# Fitting an antibody to an XRE family regulator

The site on this target, an XRE family transcriptional regulator from Actinomycetes, poses a mixed chemical problem. Its largely helical surface sets lysines, arginines and glutamate among alanines and aromatic rings. A binder must cover the nonpolar parts while accommodating charges that are costly to remove from water.

Target sequence, possibly one domain of the protein: MTEKVFLTSDLARAARAFTKVSAATIAKKAGVTREQVKEFERGRGNLSDDEKSRVRASLEFYGALFIPEDDLAGYGVRRRYTREKLMRLNDWEDEGGYS

Starting antibody Fv: VH: QVQLVQSGAEVKKPGASVKVSCKASGYDITLFFVEWVRQAPRQGLEWMGEIFNTEDVTTLNQKFKDRVTMTRDTSTSTVYMELSSLRSEDTAVYYCARDSPEIPMDYWGQGTLVTVSS VL: DIVMTQTPLSLSVTPGQPASISCRSSQSLLREEGINDLYWYLHKPGQPPQLLIYEASNRFSGVPDRFSGSGSGTDFTLKISRVEAEDVGVYYCMQNLQFPYTFGGGTKVEIK

Predicted complex (target, then binder):
């Protein structure tokens, strides 16, 4: 059973924060404009279902892992890569990595 | 380890279609894009498009968009590229490759030769 | 489309000697994060392409340290400090800054 893509403005903001990439980078992989991503994150603008699915895929690709709602909690997002793997993939960031 | 294993060589007539499979092992295919790249005889590499973990998320090189369909079957960890209305210039080796955010096309399939001849 | 231009088209190199390959893009490959979306691949006959260098200057896992990449923006270079017989093949630069992703025309490296 395929679920409809779910992406809210605040979920997108949280997810992109985990990716550490610009809205422009997310937008290019998603095939939308930078402005569309920025406006959606601000709770303005309207993305079609196809555009939401592309933005969500771009966010997942860059390191967000979306967690579906269950009986205990609503939809969420977590980092796809563990702390250990992030340290191996990247040099230390000015924030001391993604611990 | 990460492997991408493609279907075998095919010979087709002009106007037919071909569907090349790419089976992944050693990683979760639903978390990565899969790229399709081809190389015609004595020519360079040409990107055809990519597909992600949802059925509706594909991006195609505009050159091919009317003739290429990319699909996936997550139950078999397999992606497919179908090229329709084949022409002799579509004779090429077709590769699938895994795409990751910082390391694009890091692992490639072995290639599938598609020959289009009368 | 971003056009990727490689020079030379071919190199014939004495074993143990250095080789240098240039790649130029029609527009800057430097994205907002300060990363160049430029990659180098080696395509040996009978094998699929293999990644050598990612993000202009980083060696991929298992790639010998005789390979190095440099450059930024529109001008990039791949260097092989000492060419060995196993390095024979066609070298390609590639960009993934924007769709469609595009490759350079290739540089064939042969041993004299």

All structures and effects on binding here are computed, with none measured. Numbering runs sequentially along each chain, and antibody residues are marked VH or VL. Each step alters the reference, the best design so far.

## 1. VH position 50

Problem: What follows from arginine in place of VH Glu50, in CDR-H2?

Solution: The change is predicted to destabilize the complex severely. The glutamate forms a salt bridge with target Lys29, and arginine probably repels that lysine. The variant cannot be placed reliably, so its contacts are unknown. The reference stands.

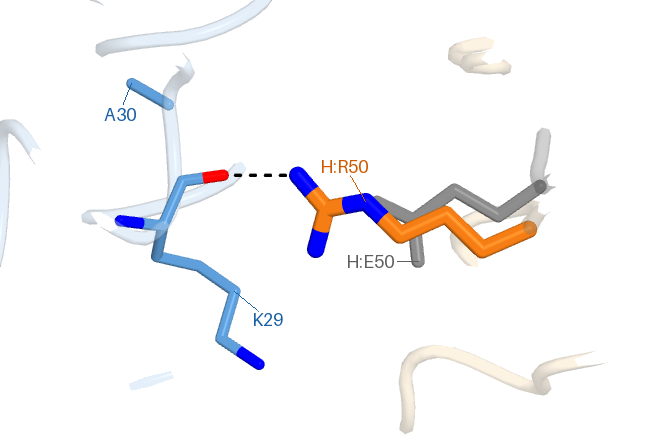
Arginine in place of VH Glu50 near target Lys29 and Ala30, with the old side chain gray, the new one orange and target residues blue. Dashes in these pictures mark polar contacts in a single prediction; the text counts only contacts that most of the models share.

## 2. VH position 99

Problem: How does leucine in place of VH Asp99, in CDR-H3, fare?

Solution: Predicted stability is about the same, and the reference stays. A salt bridge to target Lys29 gives way to packing against target Phe61 as the antibody shifts. The nonpolar contact may offset the lost charge pair.

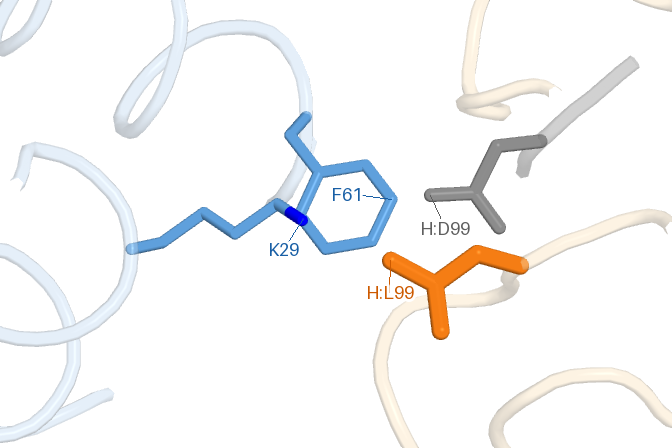
Leucine in place of VH Asp99, with target Lys29 and Phe61.

## 3. VH position 57

Problem: What does glutamate in place of VH Val57, in CDR-H2, do?

Solution: It is expected to hurt badly. Valine rests against target Ser53, Arg54 and Ala57. Glutamate keeps only the Ala57 contact and lies near target Glu60, suggesting repulsion. The antibody moves, and VH Thr58 loses its backbone hydrogen bond to target Arg54. Valine stays.

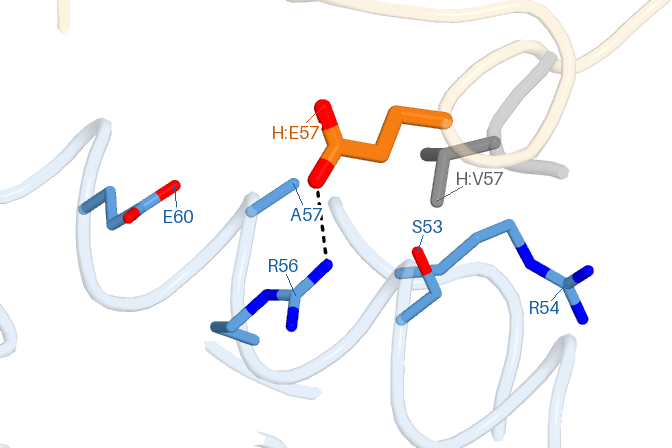
Glutamate in place of VH Val57, with target Ser53, Arg54, Ala57 and Glu60.

## 4. VH position 31

Problem: What comes of phenylalanine in place of VH Leu31, in CDR-H1?

Solution: This is predicted to stabilize the complex and becomes the reference. Leucine lies against target Arg80 and hydrogen-bonds to it through the backbone. Phenylalanine gives up that bond but contacts target Glu60, Leu65 and Arg80. The broader ring probably covers more nonpolar surface.

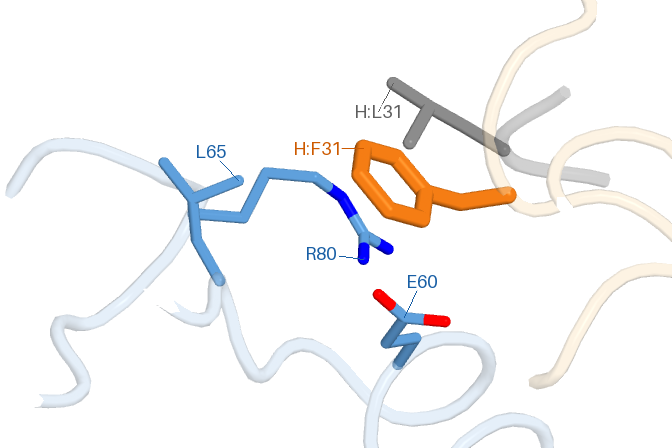
Phenylalanine in place of VH Leu31, with target Glu60, Leu65 and Arg80.

## 5. VL positions 97 and 101

Problem: CDR-L3 receives aspartate in place of VL Leu97 and glutamate in place of VL Tyr101. What results?

Solution: The pair is expected to make little difference and is not kept. VL residue 97 only grazes target Lys28 either way. The tyrosine's hydrogen bond to target Lys29 disappears, while VL Arg31 gains packing against target Lys28. Glutamate makes no lasting contact, though added negative charge near the lysines may compensate.

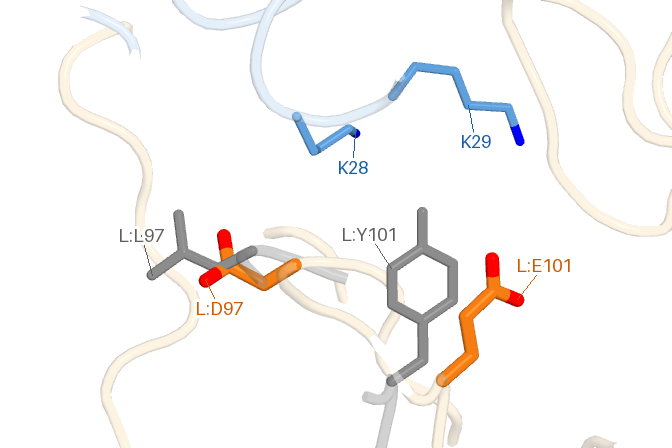
Aspartate in place of VL Leu97 and glutamate in place of VL Tyr101, with target Lys28 and Lys29.

## 6. VL position 99

Problem: What is the effect of tyrosine in place of VL Phe99, in CDR-L3?

Solution: It is predicted to destabilize the complex, so phenylalanine remains. The original ring brushes target Lys28, Lys29 and Gly31. Tyrosine hydrogen-bonds to the Lys29 backbone and presses against Gly31, but the antibody shifts and VL Glu33 loses its bond to the backbone of target Ser22. The local gain seems to cost more elsewhere.

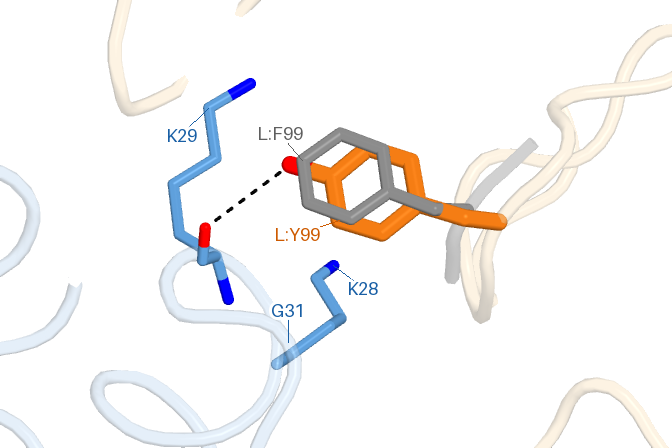
Tyrosine in place of VL Phe99, with target Lys28, Lys29 and Gly31.

## 7. VH positions 59 and 99

Problem: How do arginine in place of VH Thr59 (CDR-H2) and threonine in place of VH Asp99 (CDR-H3) fare together?

Solution: They are expected to hurt and are dropped. Arginine replaces a hydrogen bond to target Arg54 with a nearby like charge, and the new threonine gives up the salt bridge to target Lys29. VH Thr58, VL Arg31 and VL Glu32 also lose contacts. Since step 2 tolerates losing that bridge, arginine is the likelier cause, although it is not tested alone.

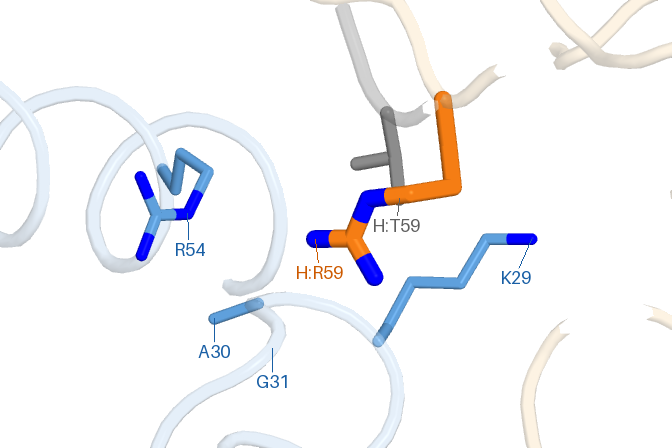
Arginine in place of VH Thr59, with target Lys29 and Arg54.

## 8. VL position 101

Problem: What happens with phenylalanine in place of VL Tyr101, in CDR-L3?

Solution: Removing the hydroxyl is predicted to destabilize the complex greatly, and tyrosine stays. Phenylalanine cannot make the hydrogen bond to target Lys29, and no dependable binding arrangement emerges. Step 5 also loses that bond at little cost, so the position may need polarity more than this particular bond.

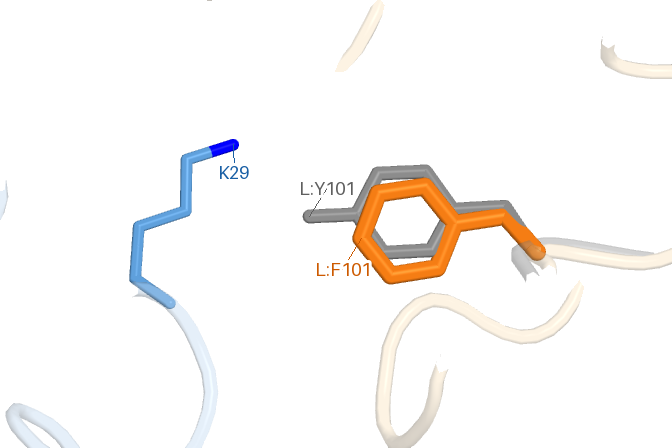
Phenylalanine in place of VL Tyr101 near target Lys29, with the variant overlaid on the earlier design's pose.

## 9. VL position 97

Problem: What does arginine in place of VL Leu97, in CDR-L3, bring?

Solution: It is expected to hurt, leaving the reference as it is. Both side chains scarcely reach target Lys28, so direct contacts explain little. Positive charge near that lysine may be unfavorable, and VL Glu32 loses its packing against target Arg34.

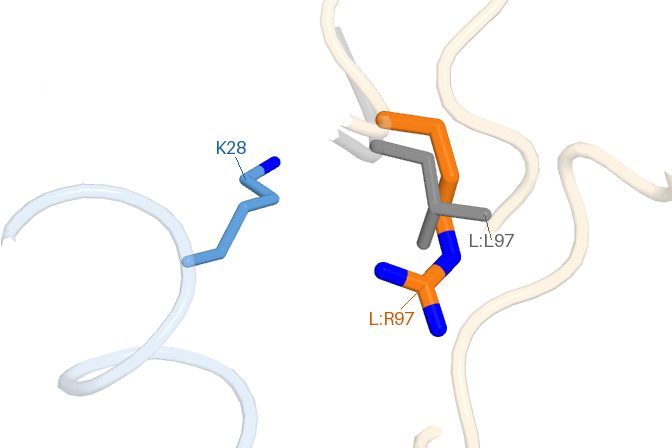
Arginine in place of VL Leu97, with target Lys28.

## 10. VL position 31

Problem: How does phenylalanine in place of VL Arg31, in CDR-L1, compare?

Solution: The change is expected to help and is carried forward. Arginine hydrogen-bonds to target Thr25 but holds its charge near target Lys28. Phenylalanine lies across Ala24, Thr25 and Lys28 of that helix, plausibly relieving repulsion while adding nonpolar contact. As the antibody shifts, VL Glu32 trades its salt bridge with target Arg34 for a hydrogen bond to target Ser22, and VL Glu33 loses its bond to that serine's backbone.

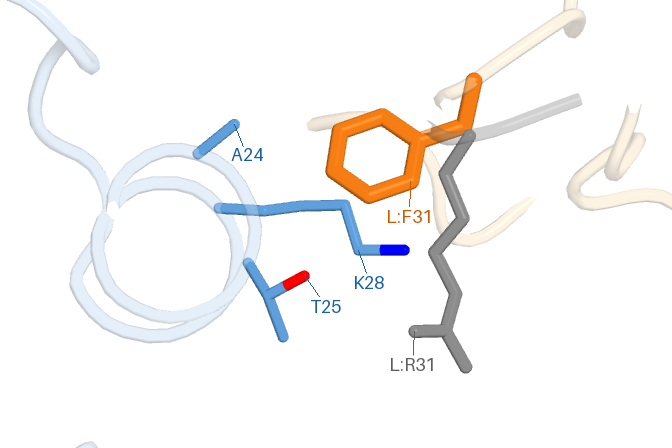
Phenylalanine in place of VL Arg31, with target Ala24, Thr25 and Lys28.

## 11. VH positions 54 and 55

Problem: CDR-H2 takes leucine in place of VH Thr54 and serine in place of VH Glu55. What follows?

Solution: Together they are predicted to stabilize the complex, and both enter the reference. Leucine settles against target Glu60, which threonine hardly reaches. Serine makes only faint contacts, giving up a salt bridge to target Arg56 but removing a negative charge near Glu60. Closer packing, less repulsion or both could account for the gain.

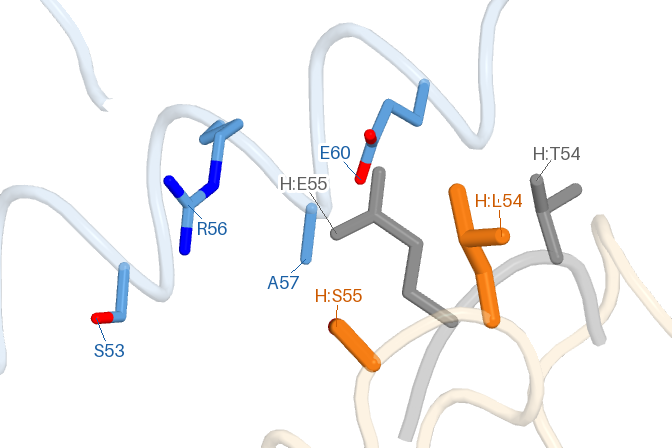
Leucine in place of VH Thr54 and serine in place of VH Glu55, with target Arg56, Ala57 and Glu60.

## 12. VH position 31 and VL position 33

Problem: What about glutamate in place of VH Phe31 (CDR-H1), with aspartate in place of VL Glu33 (CDR-L1)?

Solution: The combination is expected to hurt and is set aside. The new glutamate still meets target Arg80, and it packs and hydrogen-bonds with target Tyr81, but the ring's contact with target Leu65 is gone. VL residue 33 has no persistent contact either way, while VL Glu32 switches from target Ser22 back to Arg34. Lost nonpolar packing is a plausible cause, though neither change is isolated.

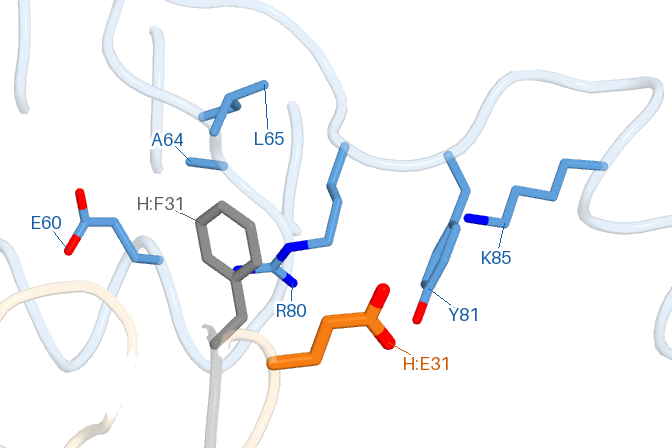
Glutamate in place of VH Phe31, with target Leu65, Arg80 and Tyr81.

## 13. VH position 54 and VL position 31

Problem: What results from valine in place of VH Leu54 (CDR-H2) and arginine in place of VL Phe31 (CDR-L1)?

Solution: This pair is predicted to destabilize the complex, so the reference holds. The shorter valine only skims target Glu60. Arginine regains its bond to target Thr25 but again sits near target Lys28. VH Thr58 and Thr59 gain hydrogen bonds to target Arg54, while VL Glu32 loses its bond to target Ser22. Step 10 suggests that arginine contributes to the loss; valine's share is unknown.

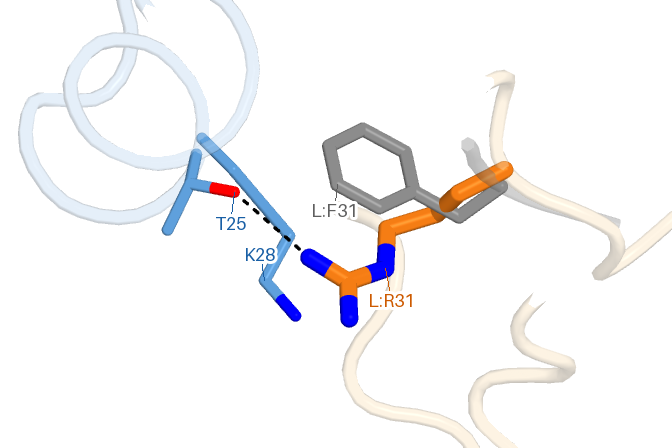
Arginine in place of VL Phe31 near target Thr25 and Lys28, with the old binder overlaid on the new pose.

## 14. VL position 97

Problem: How does tryptophan in place of VL Leu97, in CDR-L3, fare?

Solution: No appreciable effect is predicted, and leucine stays. Even this large ring makes only glancing contact with target Lys28, as leucine does, suggesting that the position lies at the edge of the interface.

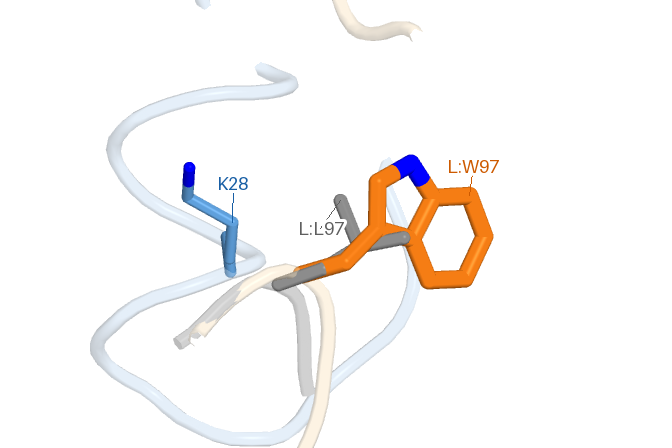
Tryptophan in place of VL Leu97, with target Lys28.

## 15. VH position 100

Problem: What does glutamine in place of VH Ser100, in CDR-H3, do?

Solution: It is expected neither to help nor to hurt, and is not adopted. The antibody shifts, but glutamine, like serine, merely brushes target Phe61. Its extra reach apparently finds no useful partner.

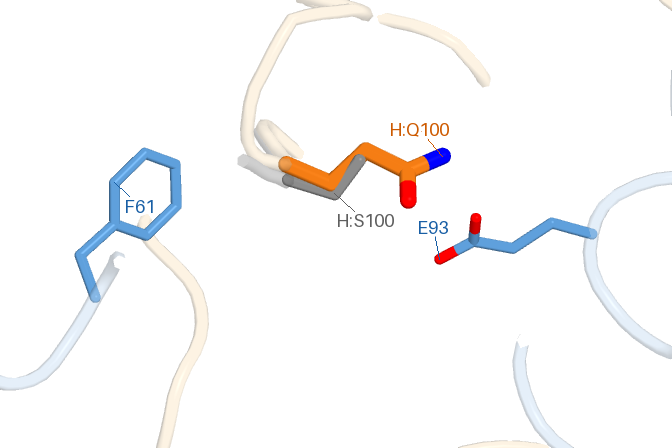
Glutamine in place of VH Ser100, with target Phe61 and Glu93 and the old binder overlaid on the new pose.

## 16. VH positions 32 and 50

Problem: What comes of leucine in place of VH Phe32 (CDR-H1) and serine in place of VH Glu50 (CDR-H2)?

Solution: Predicted stability is essentially unchanged, and neither is kept. Leucine fits against target Phe61, which the ring scarcely meets, while serine loses the salt bridge to target Lys29. The effects may cancel, or both may be small. Compared with step 1, removing this charge appears less costly than reversing it.

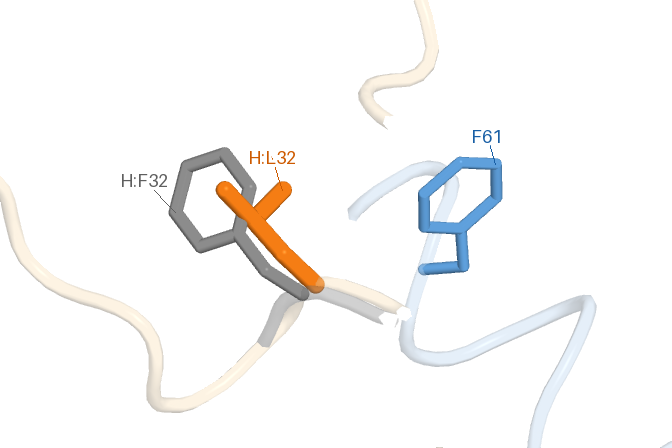
Leucine in place of VH Phe32, with target Phe61.

## What this target asks of a binder

The best design comes from step 11 and is predicted to form a far more stable complex than the start, with a confidently modelled interface. It carries VH Phe31, Leu54 and Ser55, together with VL Phe31.

Final sequence: VH: QVQLVQSGAEVKKPGASVKVSCKASGYDITFFFVEWVRQAPRQGLEWMGEIFNLSDVTTLNQKFKDRVTMTRDTSTSTVYMELSSLRSEDTAVYYCARDSPEIPMDYWGQGTLVTVSS VL: DIVMTQTPLSLSVTPGQPASISCRSSQSLLFEEGINDLYWYLHKPGQPPQLLIYEASNRFSGVPDRFSGSGSGTDFTLKISRVEAEDVGVYYCMQNLQFPYTFGGGTKVEIK

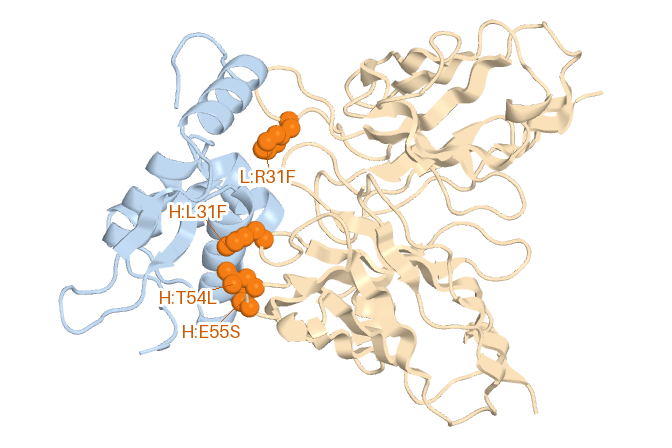
The whole final complex, with the target pale blue, the binder pale orange and side chains that differ from the start as orange spheres.

The predictions favor broad nonpolar packing. Aromatic rings suit VH position 31, against target Leu65 and Arg80, and VL position 31, against target Ala24, Thr25 and Lys28. VH Phe33, Phe52 and Pro101 surround target Phe61, while aliphatic VH Leu54 and Val57 cover more of the same helix.

They also favor acidic and polar partners for the lysines. Target Lys29 pairs with VH Glu35, Glu50 and Asp99 and hydrogen-bonds to VL Tyr101, with VL Phe99 packed alongside. Target Lys28 pairs with VL Asp37. One bridge to Lys29 appears dispensable, at least where new packing accompanies its loss.

The predictions discourage positive charge near target Lys28, Lys29 or Arg54, negative charge near target Glu60, a purely nonpolar ring at VL position 101 and an added hydroxyl on VL Phe99. Extra bulk at VL position 97 or VH position 100 is expected to gain nothing.